Side-chain substitutions in a minibinder against an SMI1/KNR4 family protein

Target, an SMI1/KNR4 family protein from Streptomycetaceae (possibly one domain of it): MLATDDSHQATDALVDLTPIPSDLTTLYWVISEASLADVDNGYFIHSPATVAEHFREYGPAPIDDESVALVFASDGGGHLFAIGDSGQVRKSTTASWFDDFEVAASSLQEFLEQLGRRIANQP

Starting minibinder, 63 residues: NPPKVKTENKIEDGKKKLILTFSRGPRVEIVLHPGDVLKPLEMTDDDAPHPPSLVLKHYLLPQ

Predicted structure:
Amino acid sequence: MLATDDSHQATDALVDLTPIPSDLTTLYWVISEASLADVDNGYFIHSPATVAEHFREYGPAPIDDESVALVFASDGGGHLFAIGDSGQVRKSTTASWFDDFEVAASSLQEFLEQLGRRIANQP
Amino acid sequence: NPPKVKTENKIEDGKKKLILTFSRGPRVEIVLHPGDVLKPLEMTDDDAPHPPSLVLKHYLLPQ
């Protein structure tokens, strides 16, 4: 038996728990995690292991029009960012898992563009 | 004036990291998968603008 030695197996623990939104799978093909601690209060893209841990503890983000929305990022204020199969990125309105999420970006690409604009706007 | 970005690859705690340092000082730390190698975007050249949003998309999204 030969294992395919594609080292993009970082999502294995998460795939065992829930289907993964396609844009998030694309992201995790390239990276495990990212930290932008110096941008505003900080922004953090979580590893698949962290996403799986949170999903196991709290379930999917409470977003009515997504079948499964996964929290994949957070900021230094404790706000959570979630993405589902629609590709929209939503941000929690408070630092609480139980509050509403509102659309913050139309896509993962737009979310990253927003982060880039925050980098550009640093004093 | 296009922003400058320095790239650095390093291994820390057994993790392969790509560090992006922008001219105004913010750092972005990206942990790569074992065995992956991202070609650094050469952003010290002033031939074309390199806005941070383009840099992030280059390193965080394959297409």

In the starting model, the binder's third strand ran along a strand of the target, with binder Glu29 and Val31 pairing backbone to backbone with target Ser32, Glu33 and Ser35. The binder's helix lay against the target helix that carries Leu112, Leu115 and Ile119. All structures were predicted, and every effect on binding was a computational judgment of the modelled interface rather than a measurement. Each round began from the best design so far, called the parent sequence.

Round 1 changed Pro52 to Phe in the binder's helix. With the starting sequence as the baseline, this lowered predicted affinity. The proline had rested against target Gly116, Ile119 and Ala120, whereas the variant could not be placed reliably on the target. A large ring may not have fitted where the compact proline sat in this arrangement. The substitution was dropped.

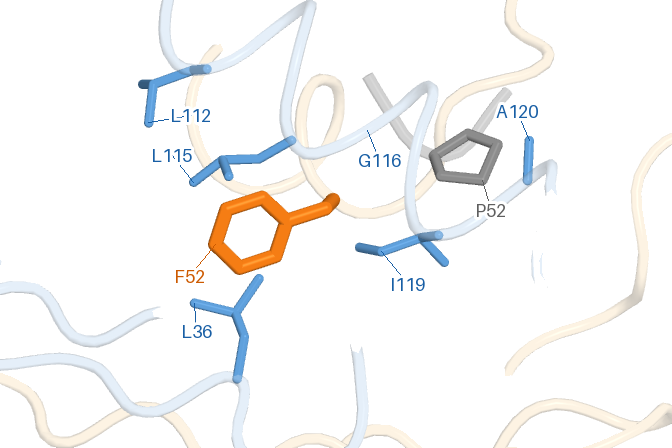
Pro52 to Phe laid onto the earlier pose, with the old side chain gray, the new one orange and target residues, including Gly116, Ile119 and Ala120, blue. Each close-up shows one of several predicted models, with close polar atoms joined by dashes; the description keeps to bonds found in a majority of the models.

Round 2 changed the neighbouring Pro51 to Val, and the design ended up a stronger predicted binder. Neither residue made a steady target contact, and binder Pro62 lost its packing against target Thr26, so the contacts did not explain the gain. Removing one of two consecutive prolines may have relaxed the start of the helix. Val51 was carried forward.

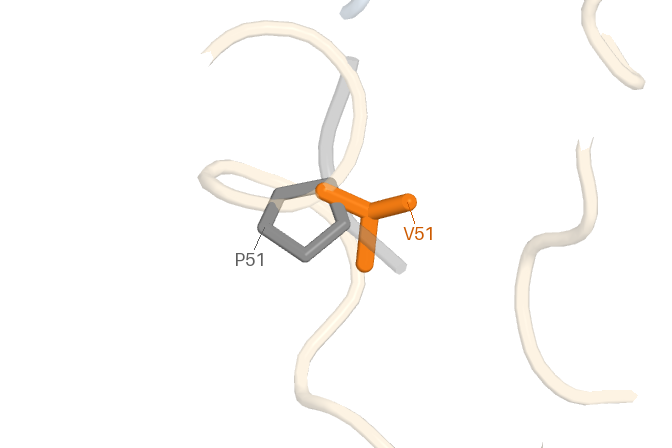
Pro51 to Val, with no target residue near enough to be drawn.

Round 3 assessed Val31 to Lys in the third strand; the binder was predicted to underperform the parent sequence by a wide margin. Valine had both paired with and packed against target Ser32 and Glu33, and with lysine no dependable bound arrangement emerged. Valine's branched side chain favors an extended backbone, so its loss plausibly loosened the strand pairing. Val31 stayed.

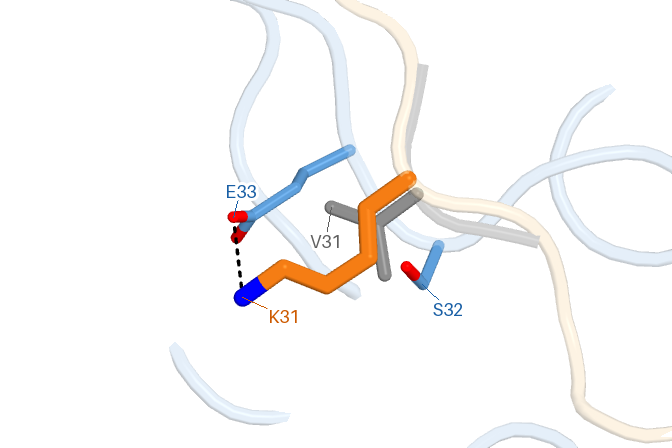
Val31 to Lys beside target Ser32 and Glu33.

In round 4, Pro52 to Phe, now next to Val51, pushed predicted binding sharply upward. The binder shifted on the target: where proline had touched Gly116, Ile119 and Ala120, phenylalanine settled among Leu36, Ile45, Leu112 and Leu115, a hydrophobic cluster well suited to an aromatic ring. Binder His33 also gained packing with target Trp29, binder Ala48 with target Ile119, and binder Val55 with target Ile31. Only position 51 distinguished this variant from that of round 1, so the benefit depended on that neighbour, perhaps because a helix freed of Pro51 could reposition to bury the ring. Phe52 joined the parent sequence.

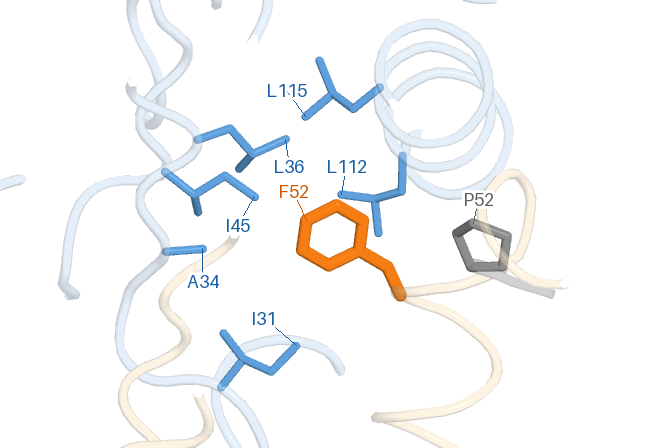
Pro52 to Phe, with the old binder laid onto the new pose, among target Leu36, Ile45, Leu112 and Leu115.

Round 5, Glu29 to His in the third strand: essentially no predicted change from the parent sequence. Histidine kept the backbone hydrogen bonding that glutamate had made with target Ser35. That interaction uses no side-chain atoms, which probably explained the tolerance. Glu29 was retained.

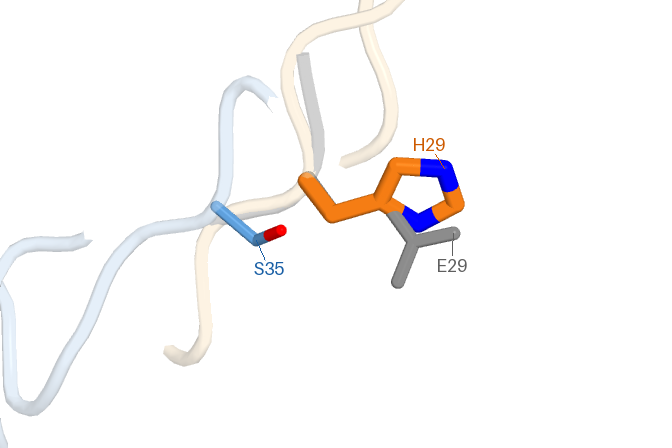
Glu29 to His opposite target Ser35.

Against the same baseline, Ile30 to Glu in round 6 greatly lowered predicted affinity. This third-strand isoleucine had packed against target Ile31, and the variant had no trustworthy placement. The likely cause was the cost of putting a charged carboxylate against a hydrocarbon surface. The substitution was discarded.

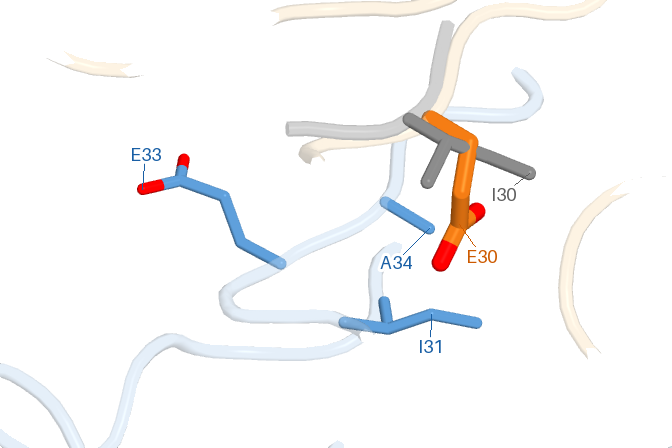
Ile30 to Glu laid onto the earlier pose, near target Ile31, Glu33 and Ala34.

Round 7 changed Pro26 to Asn at the start of the third strand, and predicted binding ended up much like that of the parent sequence. Proline had leaned on target Ile119 and Gln122. Asparagine kept Gln122, gave up Ile119 and hydrogen-bonded to the backbone of target Asp38. The polar gain may have offset the lost packing, and Pro26 remained.

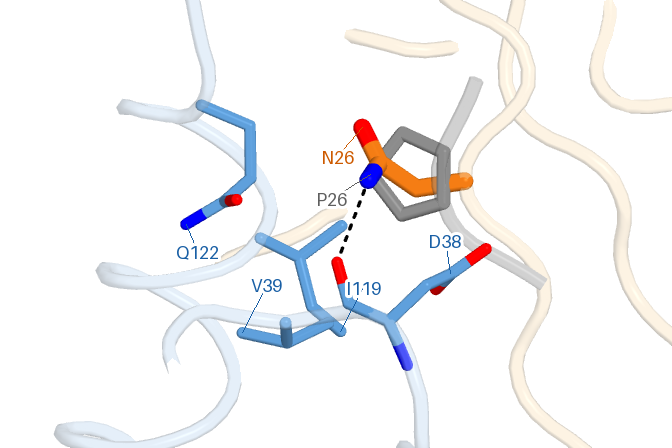
Pro26 to Asn with target Asp38, Val39, Ile119 and Gln122.

Round 8 assessed Glu29 to Ile; in the prediction, the binder performed like the parent sequence. Backbone pairing with target Ser35 again persisted. Acidic, aromatic and aliphatic side chains had now fared alike here, suggesting that the position contributed mainly through its backbone. Isoleucine was not adopted.

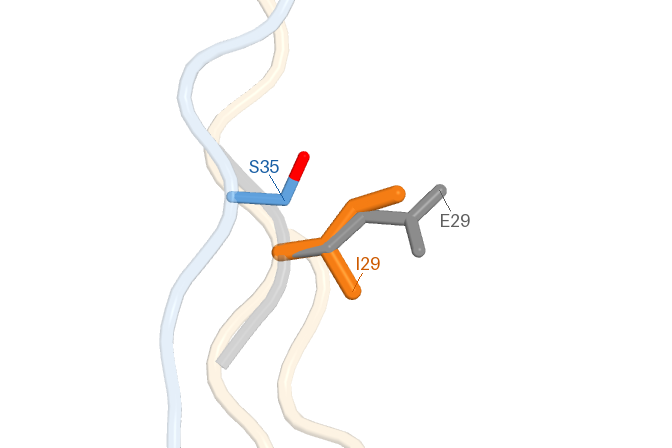
Glu29 to Ile opposite target Ser35.

Round 9 repeated Val31 to Lys, this time with Phe52 present, and it pushed predicted binding downward. Lysine preserved the backbone pairing with target Ser32 and Glu33 and formed a salt bridge with Glu33, but lost valine's packing against Ser32. The charge pair apparently did not make up for a compact, strand-favoring side chain. The penalty was milder than in round 3, possibly because Phe52 helped hold the complex together. Val31 stayed again.

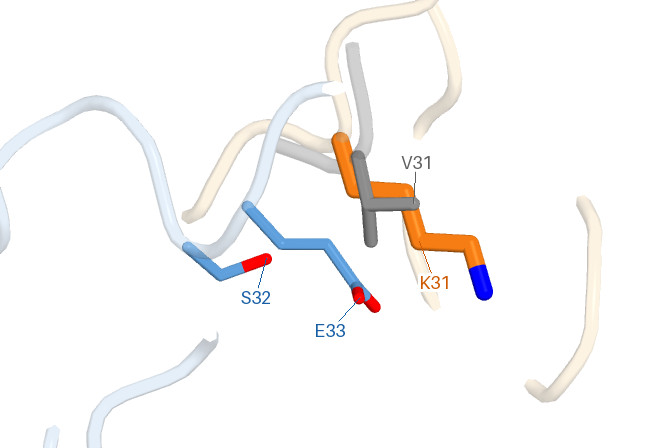
Val31 to Lys alongside target Ser32 and Glu33.

Round 10, Pro26 to Ile together with His33 to Asn: no appreciable predicted change from the parent sequence. Position 26 exchanged target Ile119 for Asp38 while keeping Gln122. In the loop after the third strand, histidine had packed against target Ser7, Ala10, Trp29 and Val30; asparagine lost that packing, kept the backbone pairing with Val30 and hydrogen-bonded to the backbone of target Tyr28. Elsewhere, binder Arg24 engaged target Pro123, and binder Pro49 left target Ala120. The substitutions could have been individually neutral or have cancelled, and neither was kept.

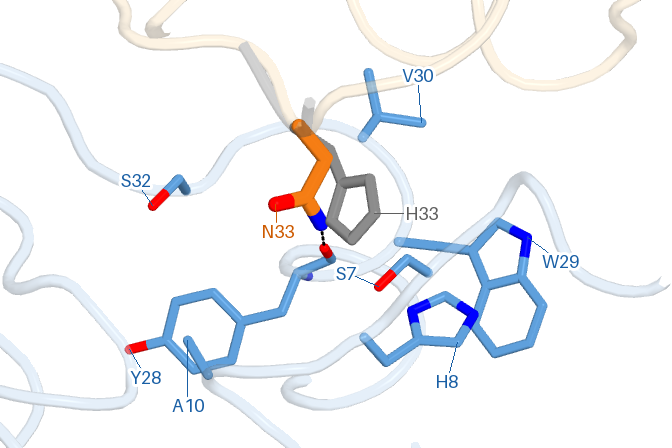
His33 to Asn near target Ser7, Ala10, Tyr28, Trp29 and Val30.

In round 11, Arg27 to Leu with Leu60 to Trp kept predicted affinity near baseline. In the third strand, arginine had made a backbone hydrogen bond to target Asp38, while leucine only grazed target Ser35 through Asp38. In the loop after the helix, tryptophan added target Thr26 to leucine's contacts with Trp29 and Val30, but binder Tyr59 lost its contact with Val30. Gains and losses may have balanced, and the pair was set aside.

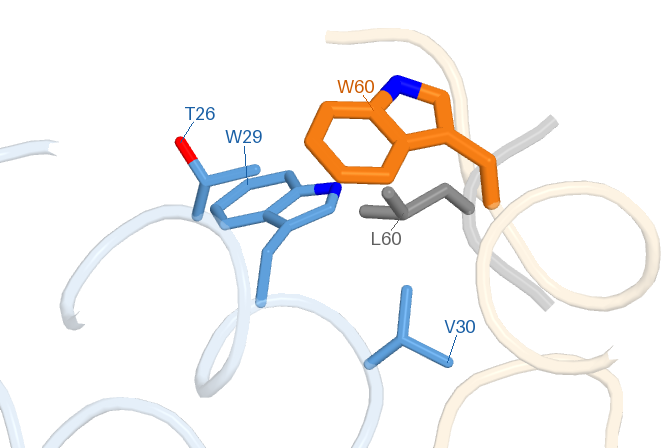
Leu60 to Trp with target Thr26, Trp29 and Val30.

Round 12 changed Asp36 to Val in the loop after the third strand, and the design came out a stronger predicted binder. Both residues packed against target Val30, so the partner was the same and the chemistry differed. A nonpolar side chain presumably suited that valine better than a carboxylate, which prefers to stay hydrated. Val36 was carried forward.

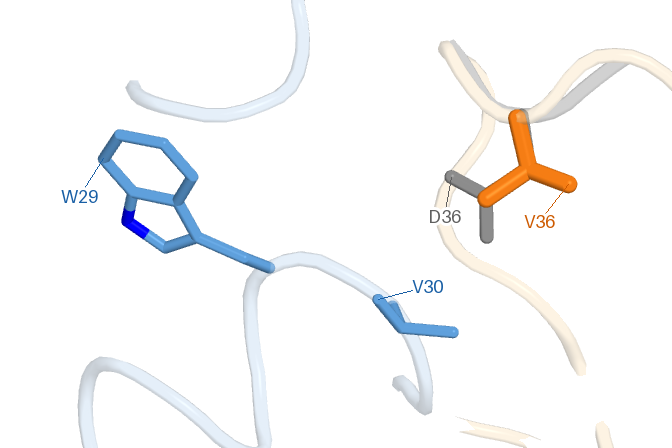
Asp36 to Val beside target Trp29 and Val30.

Round 13 assessed Ile30 to Tyr; the binder was predicted to perform about like the parent sequence. Tyrosine kept the contact with target Ile31 and reached Ala34, and binder Phe52 picked up both residues too. Meanwhile, binder Val31 lost packing with target Ser32, and binder His33 lost a hydrogen bond to the backbone of target Ser7. Taken with round 6, this suggested that position 30 accepted a bulky, mostly nonpolar ring far more readily than a negative charge. Ile30 was retained.

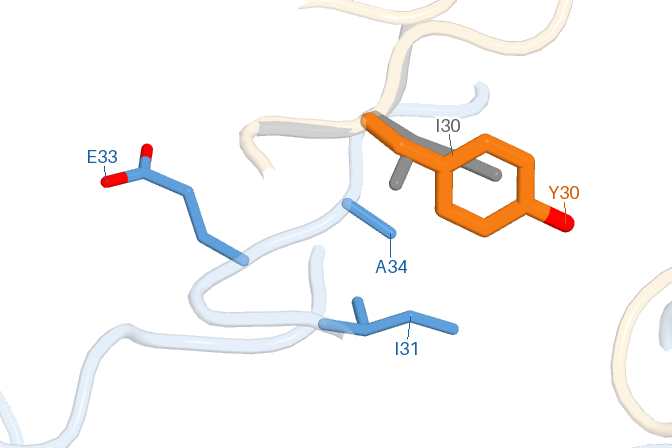
Ile30 to Tyr with target Ile31, Glu33 and Ala34.

In round 14, Pro34 to Asp moved predicted binding basically nowhere. This loop proline had only brushed target Asp6 and Ser32, and aspartate was similarly marginal near Asp6 and Ser7. The position seemed too peripheral for the exchange to matter, and Pro34 stayed.

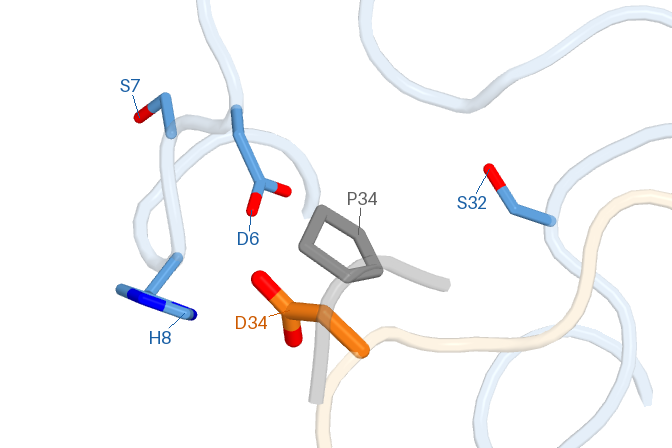
Pro34 to Asp near target Asp6, Ser7, His8 and Ser32.

Round 15, Leu60 to Asn: no real predicted change from the parent sequence. Leucine's packing against target Val30 dwindled to a glancing contact, while binder Leu61 gained packing with target Trp29. The neighbour may have compensated, or the original contact may have counted for little. Asparagine was not kept.

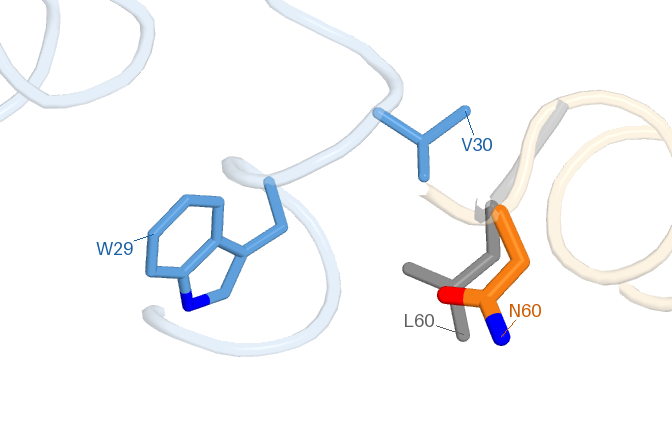
Leu60 to Asn beside target Trp29 and Val30.

In round 16, Pro26 to Thr with Leu60 to Phe raised predicted affinity over the parent sequence. Threonine kept target Gln122 but lost Ile119, and phenylalanine only skimmed target Val30, where leucine had packed. Binder His33 also lost its hydrogen bond to the backbone of target Ser7. These contacts did not account for the gain. Threonine generally suits a strand better than proline, but neither substitution was tried alone, so neither could take the credit. Both were carried forward.

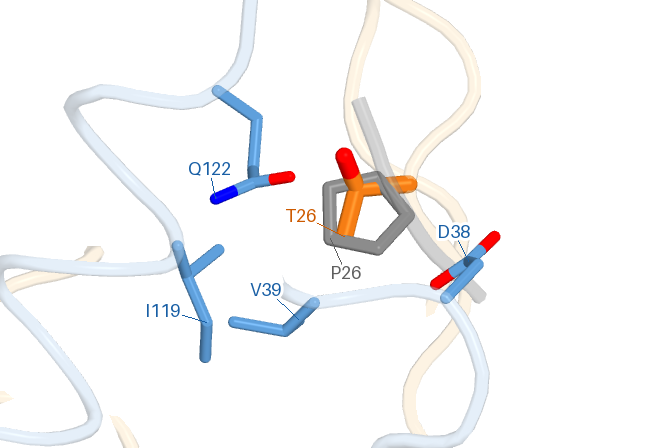
Pro26 to Thr with target Asp38, Val39, Ile119 and Gln122.

Round 17 changed Gly35 to Trp, and the design ended up a weaker predicted binder. The loop glycine had no steady target contact, whereas tryptophan packed against target Gln9 and Ala10 and hydrogen-bonded to the backbone of Trp29. Binder Lys15 gained a salt bridge with target Glu33, and binder Leu32 gained packing with target Val30. Binder His33 traded target Trp29 for Ala10, and binder Pro49 left target Ala120. The added contacts were evidently not enough, perhaps because the loop relied on backbone angles that glycine adopts easily. Gly35 was retained.

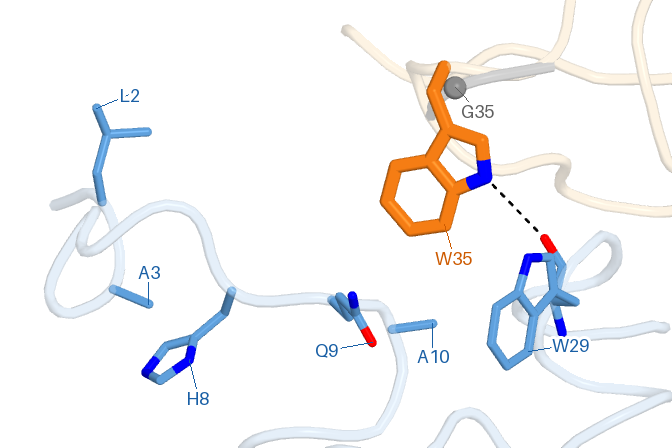
Gly35 to Trp near target His8, Gln9, Ala10 and Trp29.

The best design overall was the one from round 16: NPPKVKTENKIEDGKKKLILTFSRGTRVEIVLHPGVVLKPLEMTDDDAPHVFSLVLKHYFLPQ

It carried Pro26 to Thr, Asp36 to Val, Pro51 to Val, Pro52 to Phe and Leu60 to Phe. Its predicted binding was far better than that of the start, and its interface was modelled with confidence.

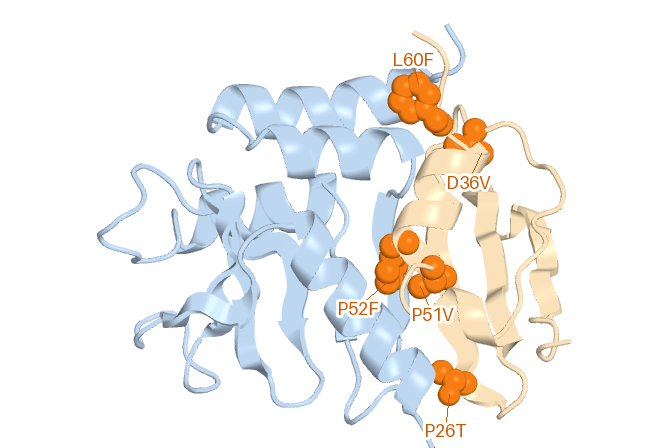
The whole final complex, with the target pale blue, the binder pale orange and the side chains that differ from the start as orange spheres.

For this target, the predictions favored a paired strand with hydrophobic packing beside it. Binder positions 29 and 31 supplied the backbone pairing with target Ser32, Glu33 and Ser35. Position 29 accepted varied side chains, while position 31 preferred valine to lysine. Binder Val28 covered target Leu36 and Ile119, and position 30 suited a largely nonpolar residue, isoleucine or tyrosine, against target Ile31.

The largest predicted gain came from an aromatic ring at binder position 52 among target Leu36, Ile45, Leu112 and Leu115, with valine rather than proline at position 51. Binder Val55 and Leu56 extended the nonpolar surface over target Leu27, Val30 and Ile31. Beside target Val30, which also paired with the backbone of binder His33, position 36 favored valine over aspartate. Binder Thr26 and Phe60 were favored as a pair, although other variants at those positions made little difference.

The predictions argued against glutamate at binder position 30, lysine at 31 even when it formed a salt bridge, tryptophan in place of Gly35, and Phe52 while Pro51 remained.